User: The target is a sulfate transporter from Actinotalea, possibly just one domain of it, and the binder is a 76-residue minibinder.

Target: MELQPATGVDPPAVDLDPTPGGAAVGPPPLPPAQPVPVESVPSVDEFAGSVTVTRQDDHVVVLLVGEIDVEMKDELFDALQEAARHGVAVRVDCGAVTFIDSTGISGLAWLANLAAEVPCLVAVPPVMYELLQLTGMDHVFRFAT

Starting binder: SIEGKIISFAKRLPKIIKLFDEGKYEEAFKEANELTLEAKKEARKYKEIKEVYKELKEILQGVKILALKIAIAKNN

Predicted complex (target, then binder):
């Protein structure tokens, strides 16, 4: 069973191409001299996942967006550790999560162990909530809309 | 080839189901994750694979959820 044990066994290494800032090229490209229709791309990677940590006055918000899976494992775990280090209440905004797997669930369980207070999961999508229930993790969080 | 890549993904589904049928739910779960990520990489490169990936990840998510439910039922 690939249900993560309660003790954090390292998940398999994520085969990500860790390009900081993604396509972080230098200054914005100049418009081409020719009248070539240029989509204002780079194309949005609709399969990307992201995590952002923002400190508020009395809590920290962890914003999860997109596909939260093994591909962003290191980024996710680093962010969750950062959030817990503030020593205040942690709210995880899940409303923009489109997909989450065992890596994402493991990260949230790890956060629950690190955080000073019971973390609050906000706007959890139904499929994500079902996964939390199946793993027994729904009991280690508070939930809000 | 695009066709060859899609056939490759399709060939792995029966292998995952076989692991499931053999009661090897942890292995099936791991293989489903690996297939999802491989298809995701190809979907970024080839738009023809994007629609395949969208369908495939939902199928594989269902397999993973079912494996979890079976494991919970075995402990009851």
């Amino acid at each position: 069973m690939e249900l993560q044990p309660a003790t954090g066994v390292d998940p398999p290494a994520v085969d990500l191409d860790p390009t900081p800032g993604g396509a972080a090229v230098g200054p914005p490209p100049l418009p081409p001299a020719q009248p070539v229709p240029v989509e204002s791309v780079p194309s949005v990677d609709e399969f990307a996942g992201s995590v952002t940590v923002t400190r508020q006055d009395d809590h920290v918000v962890v914003l999860l967006v997109g596909e939260i899976d093994v591909e962003m494992k290191d980024e996710l775990f680093d962010a969750l550790q950062e959030a817990a280090r503030h020593g205040v209440a942690v709210r995880v905004d899940c409303g923009a999560v489109t997909f989450i797997d065992s890596t994402g669930i493991s990260g949230l369980a790890w956060l629950a162990n690190l955080a000073a207070e019971v973390p609050c999961l906000v706007a959890v999508p139904p499929v994500m909530y079902e996964l939390l229930q199946l793993t027994g993790m729904d009991h280690v969080f508070r939930f809000a809309t | 080839s695009i066709e060859g890549k899609i056939i490759s993904f399709a060939k792995r589904l029966p292998k995952i189901i076989k692991l499931f049928d053999e009661g090897k739910y942890e292995e099936a779960f791991k293989e489903a994750n690996e297939l999802t990520l491989e298809a995701k990489k190809e979907a970024r490169k080839y738009k023809e694979i994007k629609e395949v990936y969208k369908e495939l990840k939902e199928i594989l998510q269902g397999v993973k959820i079912l494996a979890l439910k079976i494991a919970i039922a075995k402990n009851n």

Where do they meet?

Reply: The binder's second and third helices face target loops carrying Asp45, Glu46, Phe47, Glu67, Asp69, Val70, Glu71 and Phe99 to Asp101, and target helices carrying Ser102, Ile105, Leu131, Leu134 and Thr135. All structures and outcomes here are computed, not measured, with each effect drawn from comparing predicted interfaces. Each step modifies the baseline, the best design so far.

User: Binder Lys30 has no steady contact, while Tyr53 rests on target Phe47 and hydrogen-bonds to Glu67. Is Lys30Tyr + Tyr53Leu likely to make the binder stickier?

Reply: No, likely far less sticky. No reliable complex emerges. Losing the aromatic ring against Phe47 may matter, but either substitution could be responsible.

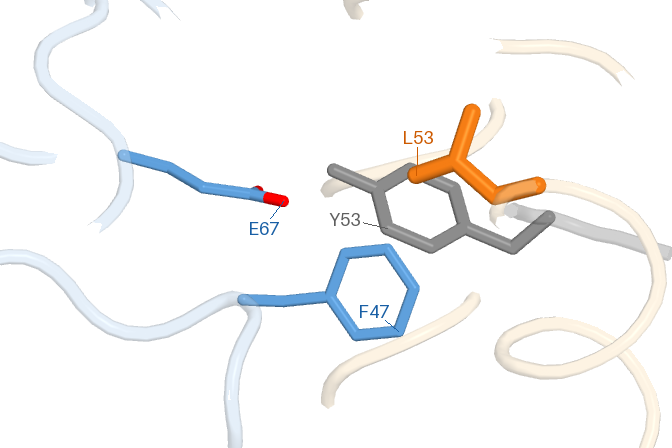
Tyr53Leu beside target Phe47 and Glu67, with the old side chain gray, the new orange and target residues blue. In every panel, a dashed line is a polar contact in that particular model; the description keeps to bonds found in a majority of the models.

User: Binder Gln61 touches target Phe99 and hydrogen-bonds to the Ile100 backbone. I was wondering whether Gln61Met weakens binding.

Reply: Not weaker; predicted to be much stronger, in fact. The binder shifts, and methionine gives up the hydrogen bond but touches Phe99, Asp101 and Leu131. Reaching that leucine with a long, flexible chain probably helps. This becomes the baseline.

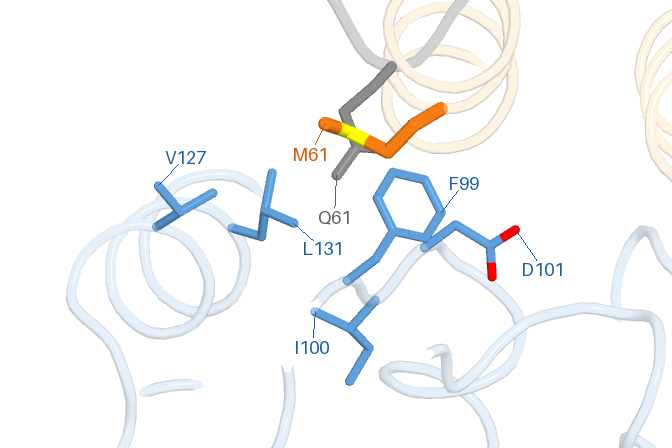
Gln61Met with target Phe99, Ile100, Asp101 and Leu131.

User: Binder Ala43 sits against target Phe47. Briefly: Ala43Trp and binding?

Reply: Impairs it severely, by prediction. Tryptophan touches Asp45, Glu46 and Phe47, but the binder docks differently, suggesting the ring is too bulky for the original fit.

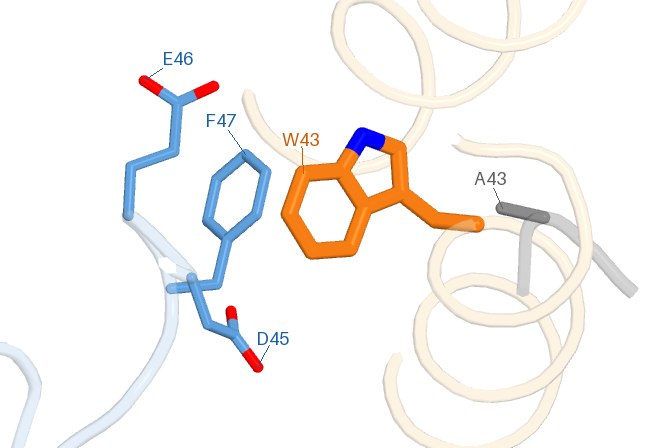
Ala43Trp with target Asp45, Glu46 and Phe47, the old binder overlaid on the new pose.

User: Binder Leu37 lies against target Val70 and Glu71, and Ala43 against Phe47. Suppose someone swapped in Leu37Ser + Ala43Gly. Would that be an upgrade?

Reply: No, a predicted downgrade. Serine only grazes Val70, glycine hardly reaches Phe47, and the binder shifts. Both remove nonpolar surface, and glycine may also loosen the helix.

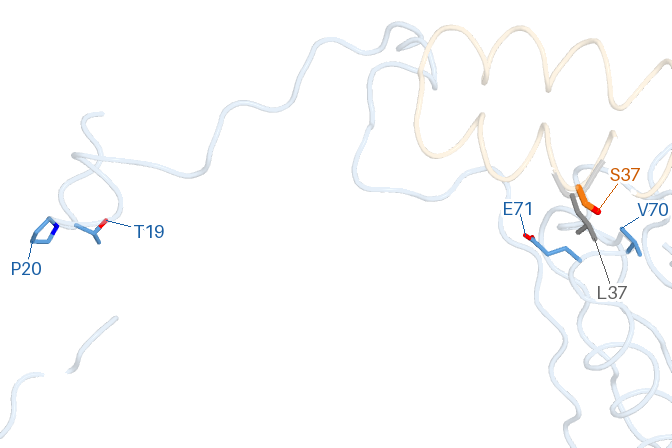
Leu37Ser with target Val70 and Glu71.

User: Binder Asn33 touches target Val70, and Leu68 touches Ser102, Ile105 and Thr135. Is Asn33Arg + Leu68Gln likely to make it stickier?

Reply: No, likely much less sticky. The binder finds no dependable placement. A charge beside Val70 or a polar amide beside Ile105 could each be unfavorable.

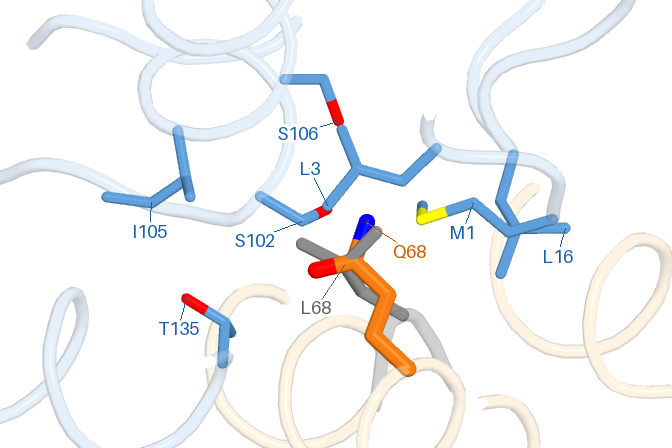
Leu68Gln overlaid on the earlier pose, near target Ser102, Ile105 and Thr135.

User: Binder Lys50 touches target Phe47 and forms a salt bridge with Glu46, while Lys69 hydrogen-bonds to the Leu134 backbone. Might Lys50Arg + Lys69Leu make a weaker binder?

Reply: Not weaker; stronger in the prediction. Arginine keeps lysine's contacts, and leucine settles against Leu134 and Thr135. Nonpolar packing there is a plausible gain, though neither substitution is tried alone. Both enter the baseline.

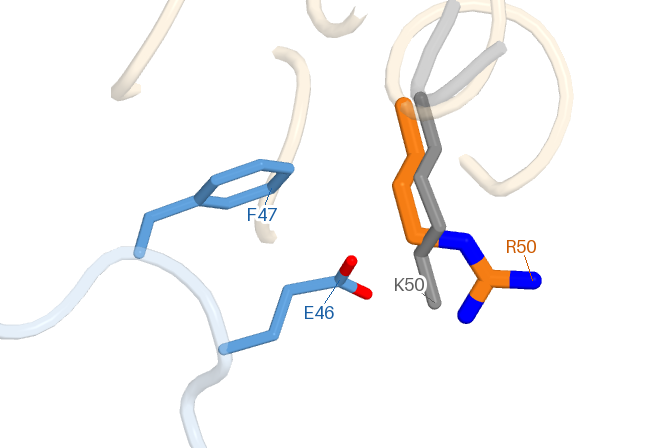
Lys50Arg with target Glu46 and Phe47.

User: Binder Ile65 touches target Ser102 and Leu131. Briefly: Ile65Tyr and binding?

Reply: It is predicted to impair it. Tyrosine adds hydrogen bonds to the Ile100 and Asp101 backbone and reaches Ile105 and Thr135, yet binder Met61 loses Leu131. The ring may be crowding out a useful neighbor.

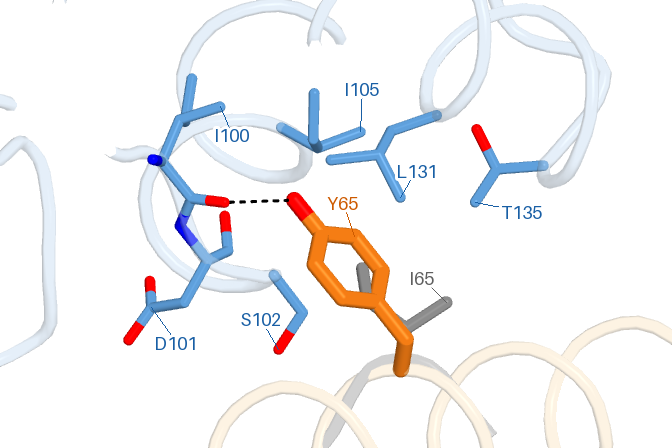
Ile65Tyr with target Ile100, Asp101, Ser102, Ile105, Leu131 and Thr135.

User: Binder Asn33 touches target Val70, while Lys57 touches Phe99 and pairs with Glu67. Would Asn33Val + Lys57Ile be an upgrade?

Reply: No, a steep predicted downgrade, with no trustworthy docked arrangement. Isoleucine cannot replace the salt bridge, and both newcomers are beta-branched, which helices tend to disfavor. Their effects cannot be separated.

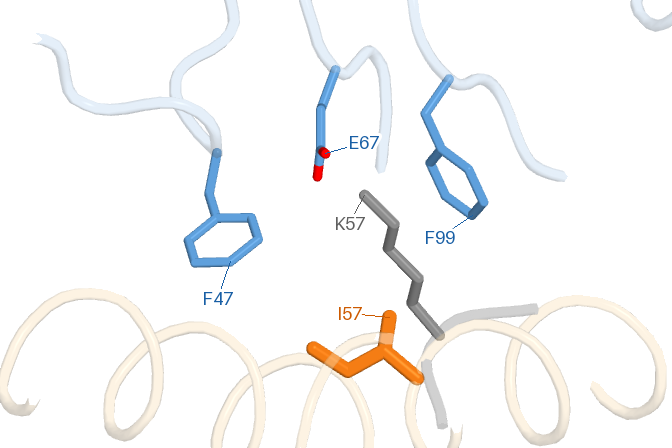
Lys57Ile overlaid on the earlier pose, with target Phe47, Glu67 and Phe99.

User: Binder Phe29 now just brushes target Ser102, and Ala43 meets Phe47. Is Phe29Val + Ala43Val likely to make it stickier?

Reply: No, likely about unchanged, so the baseline stays. Val29 has no lasting contact, while Val43 still meets Phe47. The ring at 29 seems dispensable, and 43 apparently tolerates modest growth.

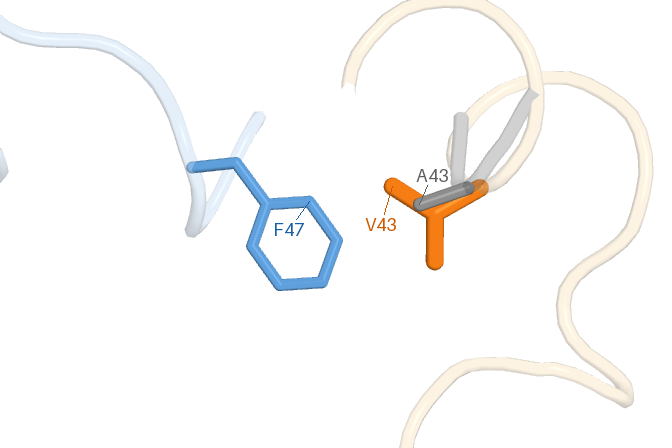
Ala43Val with target Phe47.

User: Binder Phe29 brushes target Ser102, and Met61 touches Phe99, Asp101 and Leu131. Could you tell me whether Phe29Glu + Met61Arg weakens binding?

Reply: Not weaker; modelled as stronger. Glutamate hydrogen-bonds to Ser102. Arginine keeps methionine's contacts and restores the hydrogen bond to the Ile100 backbone, probably because it combines a long stem with a polar tip. Either could drive the gain, and both join the baseline.

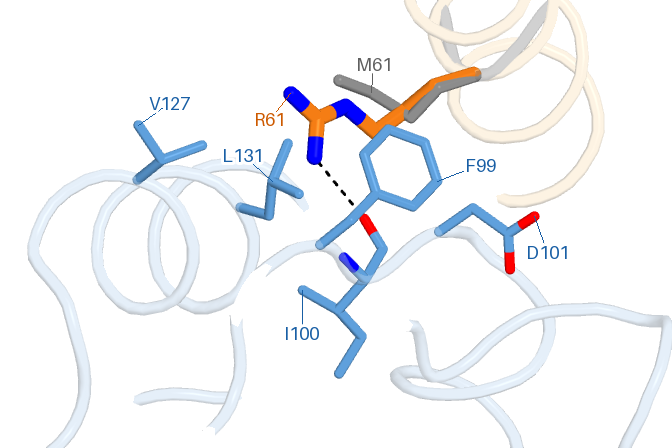
Met61Arg with target Phe99, Ile100, Asp101 and Leu131.

User: Binder Arg44 touches target Phe47 and forms salt bridges with Asp45 and Glu71. Briefly: Arg44Asn and binding?

Reply: Impairs it greatly in the prediction, leaving no credible pose. Short, neutral asparagine presumably cannot span the two acids, which points to Arg44 as an anchor.

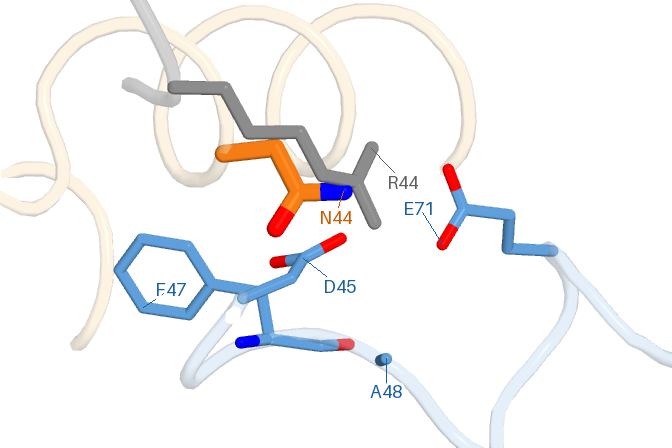
Arg44Asn overlaid on the earlier pose, with target Asp45, Phe47 and Glu71.

User: Binder Thr36 rests on target Val70. Suppose someone swapped in Thr36Asn. An upgrade?

Reply: No, a computed downgrade. Asparagine trades Val70 for a hydrogen bond to Asp69, while binder Lys40 loses its links to target Glu67 and the Phe47 backbone. The new bond apparently does not repay those losses.

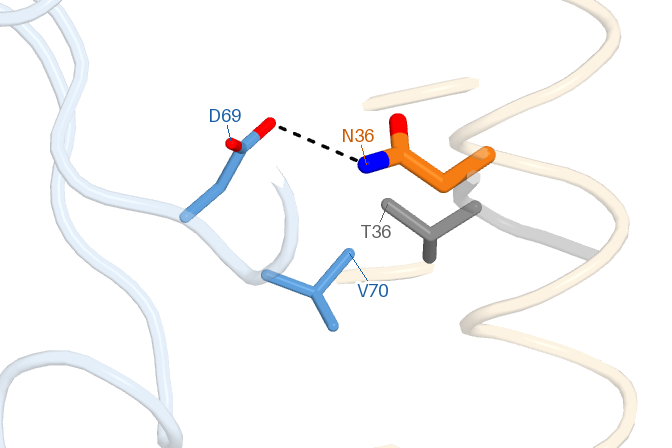
Thr36Asn with target Asp69 and Val70.

User: Binder Leu37 touches target Val70 and Glu71, while Arg61 contacts Phe99, Asp101, Leu131 and the Ile100 backbone. Is Leu37Ile + Arg61Ser likely to make it stickier?

Reply: No, likely less sticky. Isoleucine keeps only Val70, and serine only Phe99. Lost reach at either position could explain it.

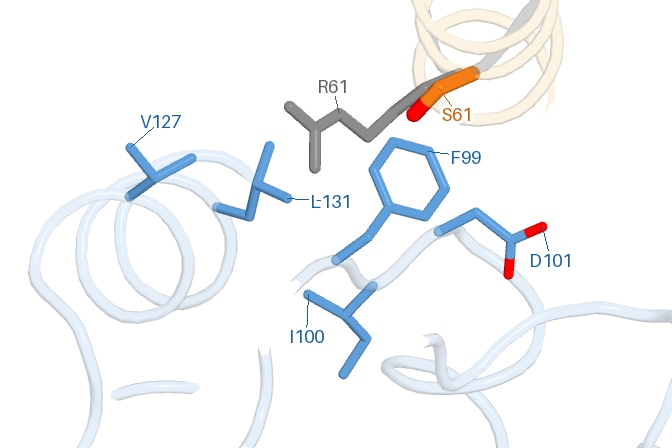
Arg61Ser with target Phe99, Ile100, Asp101 and Leu131.

User: Binder Glu58 skims target Phe99, and Arg61 has those same partners. I was wondering whether Glu58Leu + Arg61Glu weakens binding.

Reply: Yes, a weaker binder is expected. Leucine still only skims Phe99. Glutamate loses Leu131 and the backbone bond and puts negative charge beside Asp101, making it the likelier cause.

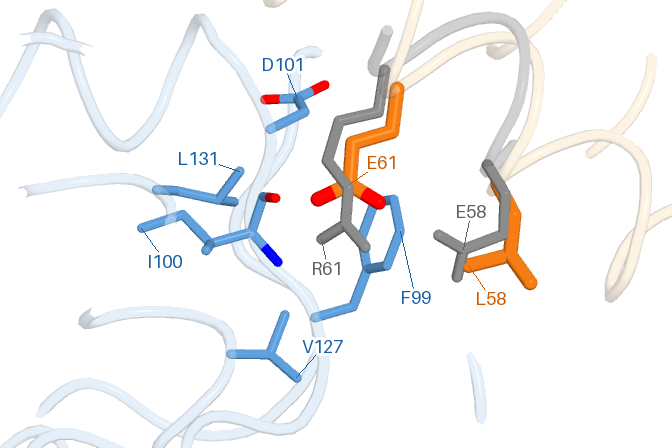
Glu58Leu + Arg61Glu with target Phe99, Ile100, Asp101 and Leu131.

User: Binder Lys57 pairs with target Glu67 and touches Phe99, while Leu68 meets Ser102 and Ile105. Briefly: Lys57Leu + Leu68Tyr and binding?

Reply: Impairs it, as modelled. The binder shifts, Leu57 touches Phe47 instead, and Tyr68 adds Leu131 and Thr135. Binder Arg61 picks up Glu67, but binder Thr36 leaves Val70. The rearrangement may cost more than the added packing returns.

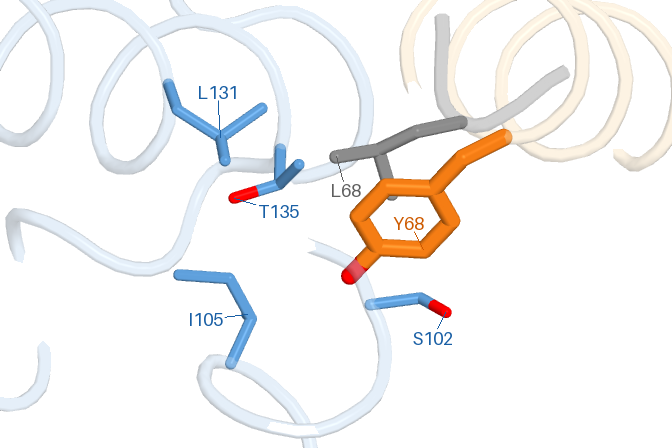
Leu68Tyr with target Ser102, Ile105, Leu131 and Thr135, the old binder overlaid on the new pose.

User: Binder Glu29 hydrogen-bonds to target Ser102. Binder Lys40 bonds to the Phe47 backbone and forms salt bridges with Glu67, Asp69 and Glu71. Would Glu29Tyr + Lys40His be an upgrade?

Reply: No, a large predicted downgrade, with no convincing complex. Histidine is shorter and mostly neutral, a poor match for three acids. Since earlier designs dock with an aromatic at 29, losing Lys40 is the stronger suspect.

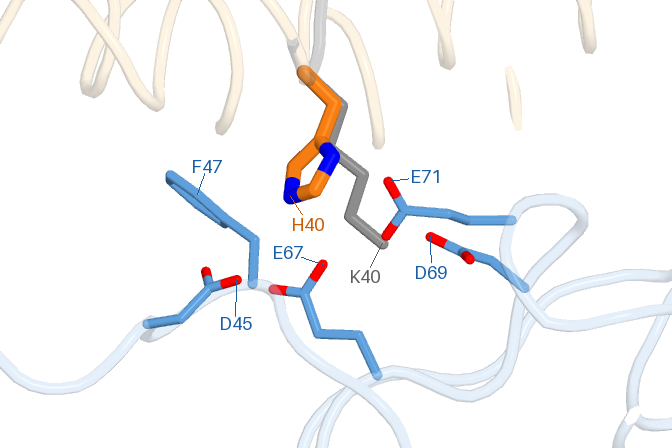
Lys40His overlaid on the earlier pose, with target Phe47, Glu67, Asp69 and Glu71.

User: Which design comes out best overall?

Reply: The one carrying Phe29Glu + Lys50Arg + Gln61Arg + Lys69Leu. It is predicted to bind far better than the start, with a confidently modelled interface.

Final binder: SIEGKIISFAKRLPKIIKLFDEGKYEEAEKEANELTLEAKKEARKYKEIREVYKELKEILRGVKILALLIAIAKNN

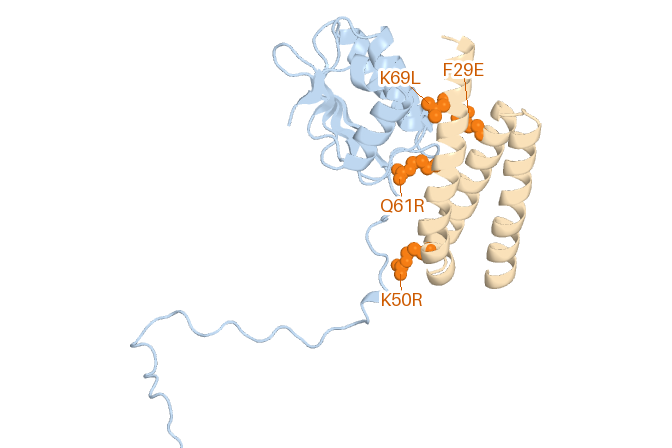
The final complex, with the target pale blue, the binder pale orange and side chains that differ from the start as orange spheres.

User: What does this target want from a binder?

Reply: The predictions favor long, positive side chains facing its acidic loops: binder Arg44 at target Asp45 and Glu71, Lys40 among Glu67, Asp69 and Glu71, Lys57 at Glu67, and Arg50 at Glu46. Of these, only Arg44 is tested alone. Binder position 61 does best with methionine or arginine, which stretch from target Phe99 to Leu131.

Around these, they favor compact packing: binder Thr36 and Leu37 on target Val70, alanine or valine at 43 with Tyr53 against Phe47, and Ile65, Leu68 and Leu69 on the target's helices. Binder Glu29 suits target Ser102, though its separate contribution is unknown.

They argue against removing those positive charges, shortening the side chain at 61, or putting large rings at 43, 65 and possibly 68. Extra contacts tend not to pay when they displace existing ones.